# Substitutions in a minibinder modelled against an actinomycete glutaredoxin

The target is a glutaredoxin from Actinomycetes, a member of a family of small thiol redox proteins.

Target sequence: MAGEADEVRVYWRPGCPFCYALRLGLRLRRLPLPLRETNIWEDASAAGRVREITGGDETVPTVVVGSTTMVNPRPGAVVAAARSAC

The site comprises a helical stretch (Pro17, Phe18, Tyr20, Ala21, Leu24, Gly25, Arg27 and Leu28) and neighboring loop residues (Gly15, Cys16, Arg29, Arg30 and Arg74).

Starting sequence of the 92-residue helical binder: MSKKEKKKLIKKKLKKFIKKLAKKPKKIEEALLEKEMKELATEVGVDIFRYAREEDDHDLLDEALDELEKEFGPEDGMYIFGMMAMYAHENM

Structure prediction before any mutation:
Amino acid sequence: MAGEADEVRVYWRPGCPFCYALRLGLRLRRLPLPLRETNIWEDASAAGRVREITGGDETVPTVVVGSTTMVNPRPGAVVAAARSAC
Amino acid sequence: MSKKEKKKLIKKKLKKFIKKLAKKPKKIEEALLEKEMKELATEVGVDIFRYAREEDDHDLLDEALDELEKEFGPEDGMYIFGMMAMYAHENM
């Protein structure tokens, strides 16, 4: 079985054009998992999680699907990861 | 108006937006903050994302990004697309 995931988690911040492109792209798709969006400027533990993923910076958008992490992915890559993990 | 006719109209508006933005003597970031360009980017962005939602047709998103990348390159094209998405989000 593929690795399991319960959600598609998108870390984002205000003023990030790439974040809005990804968030709108994903909202318009039929994802097989719930879409959860977390504003890291309002959540210090989420910002910390992003730093763990990226190796020290708060680069967004950053996506987590189960054990898969993606930095600045296109929506299609996120959909593929979600399908593999659902 | 048919789904295909709507899509062609939106792509025509996008090409007009691209031509107008390409003629600006300013950096792309500065040009997109001008009232007139922001309004046009918003209009085209809303059209693109609303169409994709209403017609359940996400190919338009990829096609719009392809057009922007063709004119401005992959980095600037994605930035412009992102700004359109951000402006559209504020008006949807």

Every structure and binding outcome here comes from computation, not measurement. Each design is built on, and compared with, the best one so far, called the incumbent. The first incumbent is the starting binder, which the model cannot place reliably on the target.

## Design 1: L65A

After L65A, the predicted interface is about as stable as before. The substitution shortens a hydrophobic side chain in binder helix 4, but neither version docks convincingly, so there are no contacts to compare. The starting binder remains the incumbent.

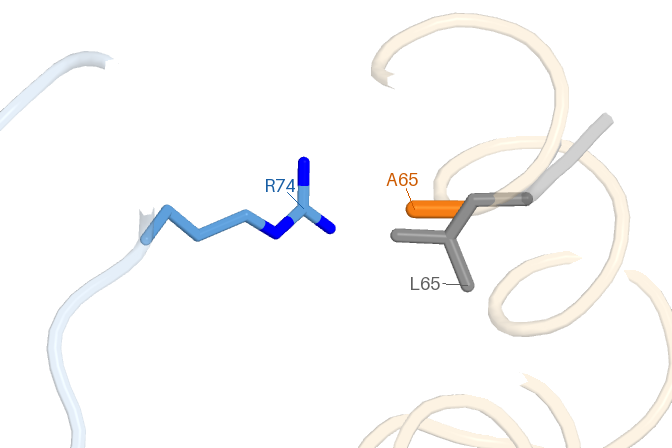
L65A near target Arg74, with the old side chain in gray, the new one in orange and target residues in blue. Dashes in these pictures mark polar contacts in a single prediction; the discussion ignores those that don't recur across predictions.

## Design 2: Y79S

Per the model, Y79S probably leaves recognition of the target much as it was. Exchanging an aromatic ring in binder helix 5 for a small polar group leaves the placement unresolved, and the substitution is not kept.

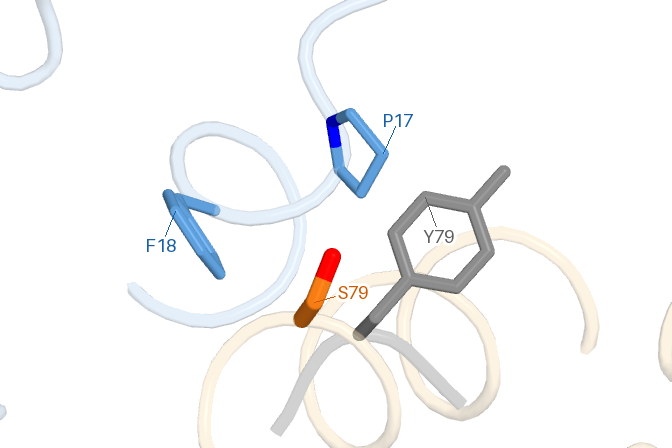
Y79S with target Pro17 and Phe18.

## Design 3: E69L

E69L has no appreciable predicted effect. It replaces a negative charge in binder helix 4 with a hydrophobic group, again without yielding a defined complex, and is set aside. Such ties between poorly docked binders say little about a position's role in a formed interface.

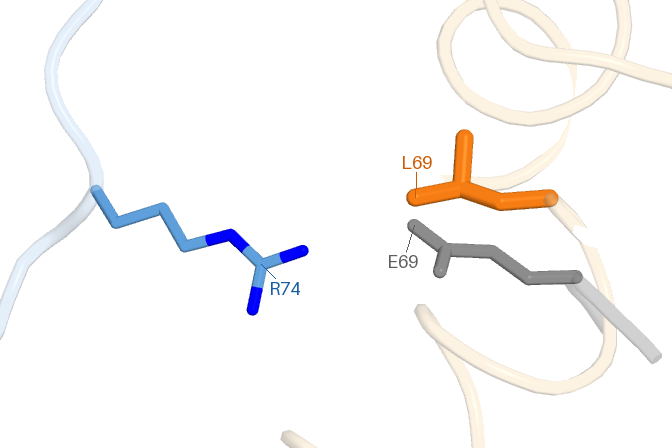
E69L with target Arg74.

## Design 4: F81Y

The F81Y variant is expected to bind more tightly than the incumbent. A credible complex now appears, with Tyr81 of binder helix 5 resting against target Ala21. The ring can cover this small side chain, and the added hydroxyl may suit a partly exposed position, although the contact does not explain why phenylalanine falls short. F81Y is carried forward.

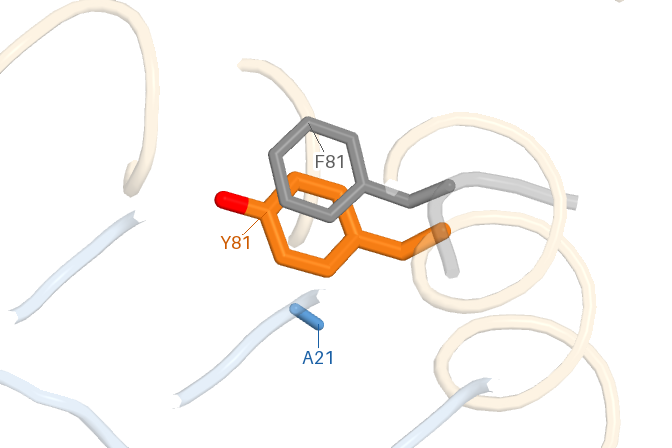
F81Y with target Ala21.

## Design 5: F49I and E69A

For F49I with E69A, predicted binding is lower. In the incumbent, Phe49 of binder helix 3 lies against target Leu24 and Leu28, and binder Glu69 forms a salt bridge with target Arg74. The variant has no dependable placement. Reduced hydrophobic reach, the missing charge or both could be responsible, and neither substitution is kept.

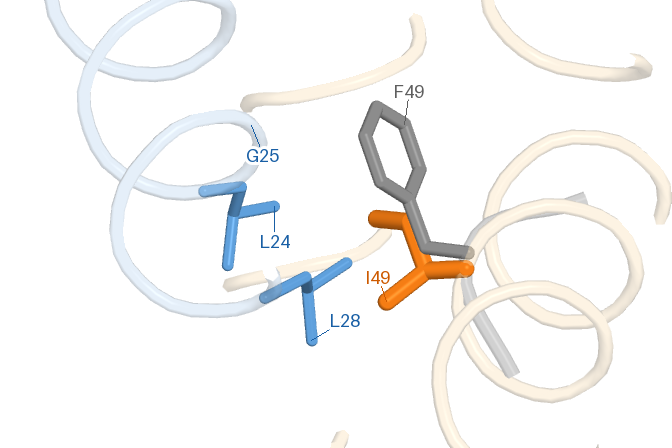
F49I with target Leu24, Gly25 and Leu28, the variant superimposed on the earlier design's pose.

## Design 6: A85D

Against the target, the A85D variant performs far worse than the incumbent in the model. Ala85 of binder helix 5 nestles against target Tyr20 and Ala21, whereas the aspartate variant loses its defined position. Burying a carboxylate on this largely nonpolar surface is probably costly, and Ala85 stays.

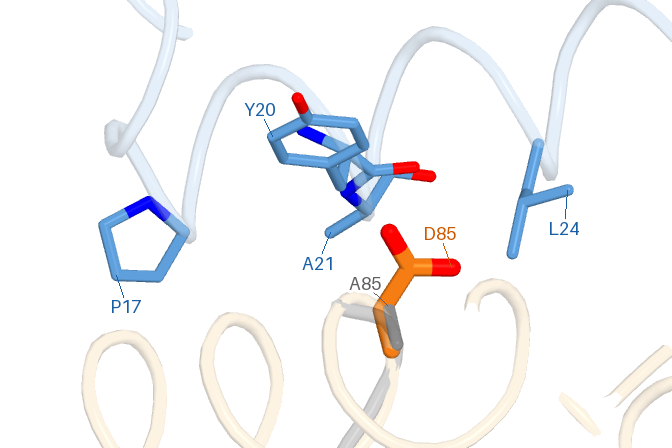
A85D with target Pro17, Tyr20, Ala21 and Leu24, the variant superimposed on the earlier design's pose.

## Design 7: A85Y

After A85Y, the modelled interface is far less stable. The alanine's fit against target Tyr20 and Ala21 again gives way to uncertain docking. Because tyrosine is uncharged, the result suggests that space is also limiting here. The substitution is discarded.

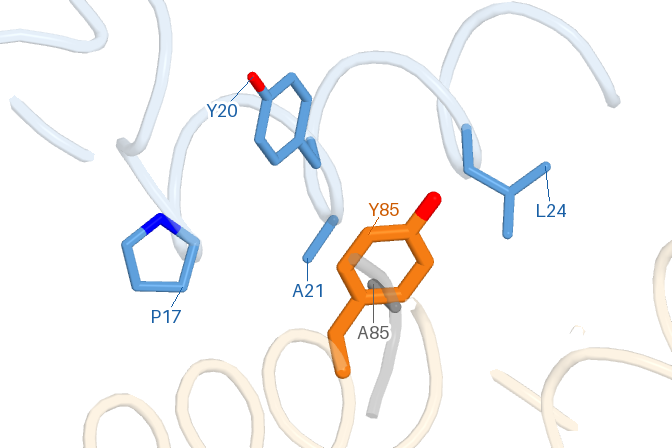
A85Y with target Pro17, Tyr20, Ala21 and Leu24.

## Design 8: Y81S

Per the model, Y81S probably impairs recognition severely. Serine retains a hydroxyl but lacks the ring that meets target Ala21, and the complex is no longer well defined. Together with the phenylalanine result, this suggests that ring and hydroxyl both matter. Binder Tyr81 is retained.

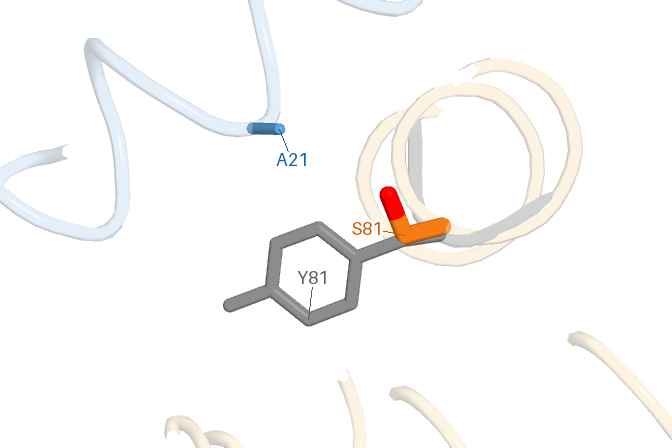
Y81S with target Ala21, the variant superimposed on the earlier design's pose.

## Design 9: L65A and E75F

The pairing of L65A and E75F is predicted to be highly favorable. Binder Leu65 leans on target Arg74, which Ala65 only grazes. In helix 5, binder Glu75 has no persistent partner, whereas Phe75 meets target Phe18. Binder Asp62 also gains a salt bridge with target Arg29.

The aromatic pairing is an attractive explanation, but credit cannot be assigned, since L65A was tested alone only in a binder that did not dock reliably. Both substitutions enter the incumbent.

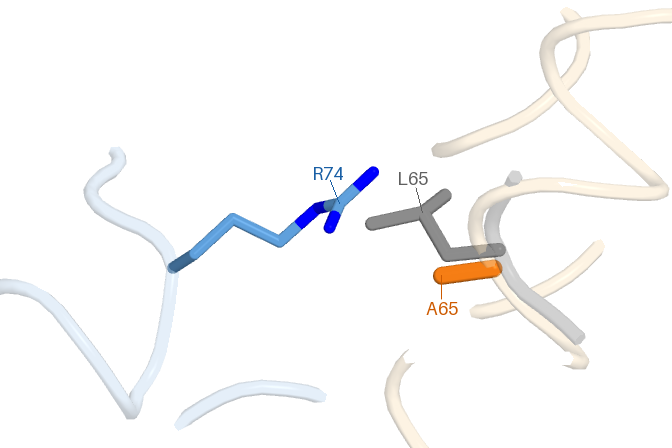
L65A with target Arg74.

## Design 10: H58V

The H58V variant should, by prediction, bind far more tightly than the incumbent. His58 of binder helix 4 contacts target Arg29, while Val58 engages both Arg29 and Leu28. A compact hydrophobic group plausibly fits between the leucine and the aliphatic stem of the arginine better than a polar ring does. H58V is carried forward.

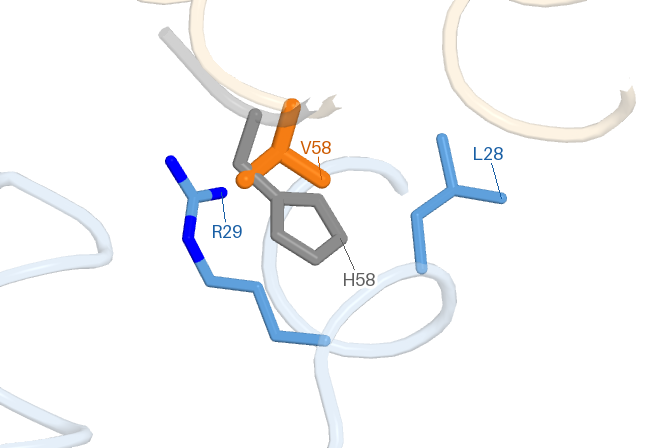
H58V with target Leu28 and Arg29.

## Design 11: V58D

For V58D, computed binding is much lower. The valine's contacts with target Leu28 and Arg29 are replaced by an unresolved placement. Although aspartate could in principle pair with arginine, this position appears to need nonpolar packing more than a complementary charge. Binder Val58 stays.

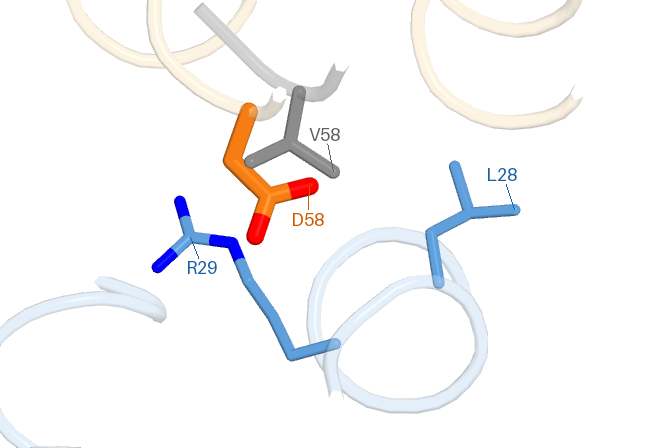
V58D with target Leu28 and Arg29.

## Design 12: L61Q and Y79F

The variant with L61Q and Y79F performs far worse than the incumbent in the model. Leu61 of binder helix 4 only brushes target Gly25, Leu28 and Arg29, while binder Tyr79 lies against target Pro17 and Phe18. With both replaced, docking becomes unreliable. These contacts do not readily explain so large a loss, and the added amide cannot be separated from the missing hydroxyl. Neither is kept.

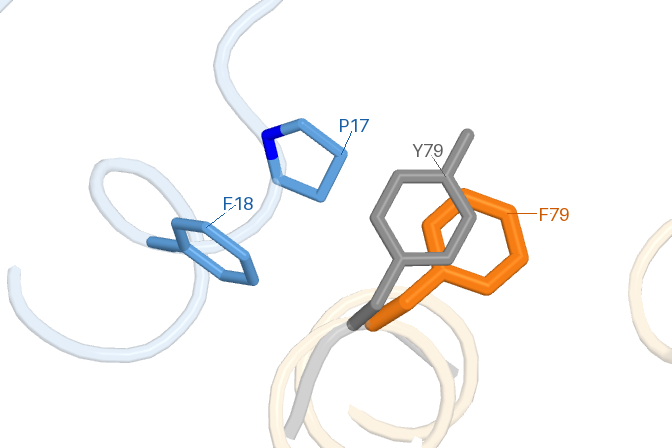
Y79F with target Pro17 and Phe18.

## Design 13: V58F and F75E

After V58F and F75E, the predicted interface is far less stable. The incumbent holds target Leu28 and Arg29 through Val58, and target Phe18 through Phe75, whereas the variant settles nowhere convincingly. Crowding at binder position 58, loss of the aromatic partner at 75 or both may contribute. The pair is dropped.

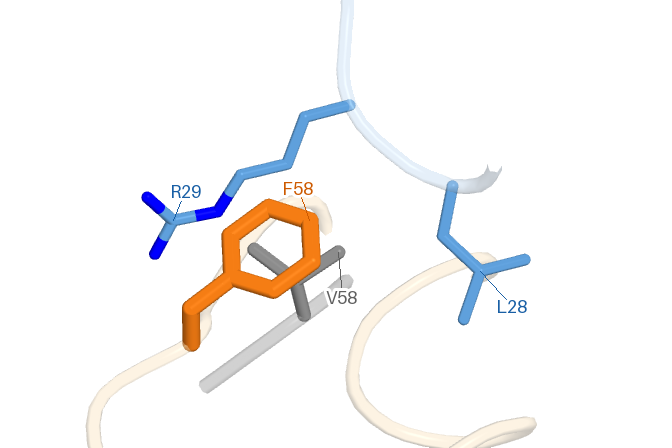
V58F with target Leu28 and Arg29.

## Design 14: V58I and A85Q

Per the model, V58I with A85Q probably weakens recognition. Binder Ile58 preserves the contacts with target Leu28 and Arg29, and binder Gln85 adds target Leu24 to the alanine's partners, Tyr20 and Ala21. Binder Phe49 and Leu61 also gain packing against target Leu28.

The added contacts thus bring no net benefit. A flexible, neutral glutamine may be easier to accommodate than aspartate or tyrosine, yet either enlarged side chain could strain the fit. The incumbent stands.

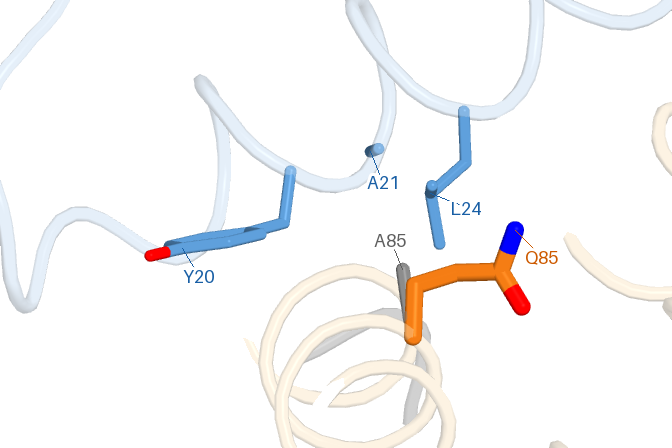
A85Q with target Tyr20, Ala21 and Leu24.

## Design 15: Y79V

Y79V is predicted to be unfavorable. Binder Tyr79 spans target Pro17 and Phe18, but valine reaches only Phe18, and binder Phe75 loses its own contact with that residue. Once the binder is docked, the tyrosine ring appears both to cover the proline and to support the neighboring aromatic pairing. Tyr79 is retained.

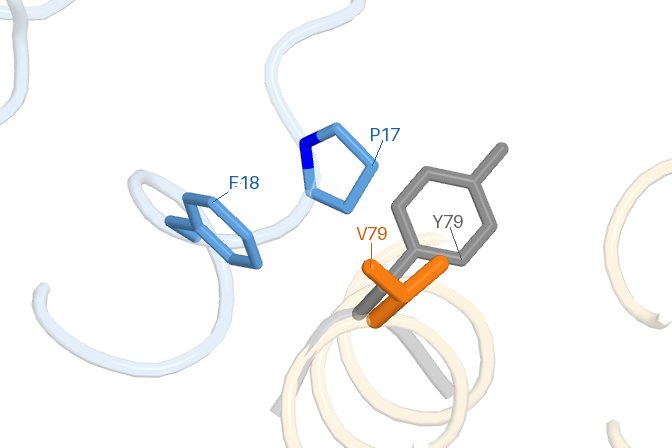
Y79V with target Pro17 and Phe18.

## Design 16: D62W and G82N

The variant with D62W and G82N is expected to bind far less tightly than the incumbent. Binder Asp62 forms a salt bridge with target Arg29, and Gly82 of binder helix 5 lightly skims target Pro17, Phe18, Tyr20 and Ala21. The variant cannot be placed with confidence. Tryptophan removes the charge pair and asparagine may obstruct the close approach of the helices, but their effects are not separable. Neither is adopted.

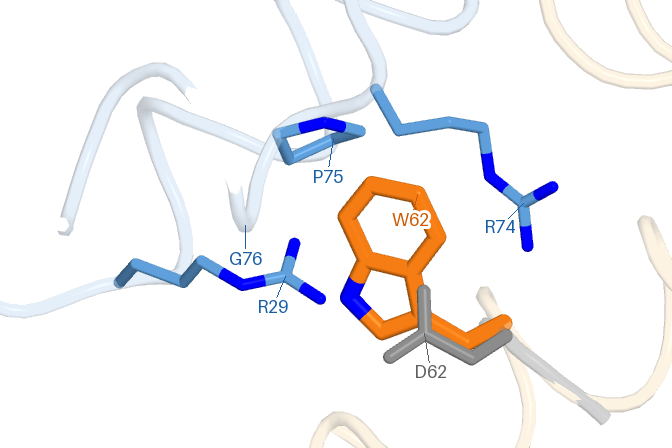
D62W with target Arg29, Arg74, Pro75 and Gly76, the variant superimposed on the earlier design's pose.

## The resulting binder

The best overall is design 10, which carries H58V, L65A, E75F and F81Y. Its interface is modelled with confidence, and its predicted binding is far better than that of the starting binder.

Final sequence: MSKKEKKKLIKKKLKKFIKKLAKKPKKIEEALLEKEMKELATEVGVDIFRYAREEDDVDLLDEAADELEKEFGPFDGMYIYGMMAMYAHENM

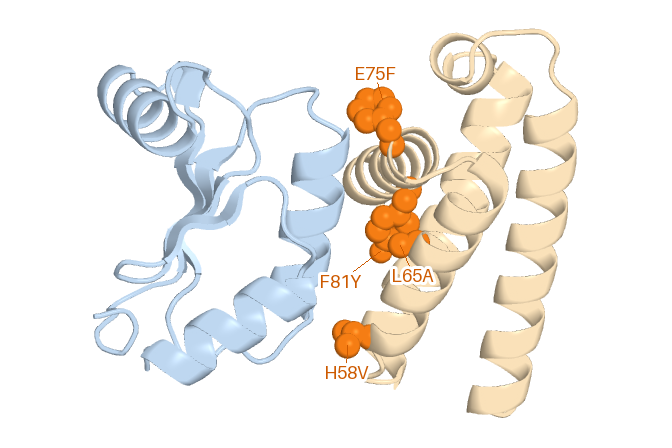
The final complex, with the target in pale blue, the binder in pale orange and side chains that differ from the start as orange spheres.

## What the target wants from a binder

The predictions favor nonpolar coverage of the target helix, largely by binder helix 5. Binder Phe75, Met78 and Tyr79 gather around target Phe18, with Tyr79 and Met83 covering Pro17. Binder Tyr81 and Ala85 meet target Ala21, and Ala85, Met86 and His89 meet Tyr20. Single substitutions support tyrosine at binder positions 79 and 81 and a small nonpolar residue at 85, while support for Phe75 comes only from paired changes.

Farther along, binder Phe49 and His89 contact target Leu24, and binder Arg53 and Val58 contact target Leu28. A compact hydrophobic residue is favored at position 58. Acidic binder residues complement the target's arginines, pairing Asp56 with Arg30, Asp62 with Arg29, and Asp66 and Glu69 with Arg74, although none is tested alone in a docked binder.

The predictions disfavor aspartate at binder positions 58 and 85, a bulky ring at 85, and small replacements for the tyrosines at 79 and 81. More tentatively, they favor preserving Phe49, Leu61, the salt bridges and the close approach allowed by Gly82.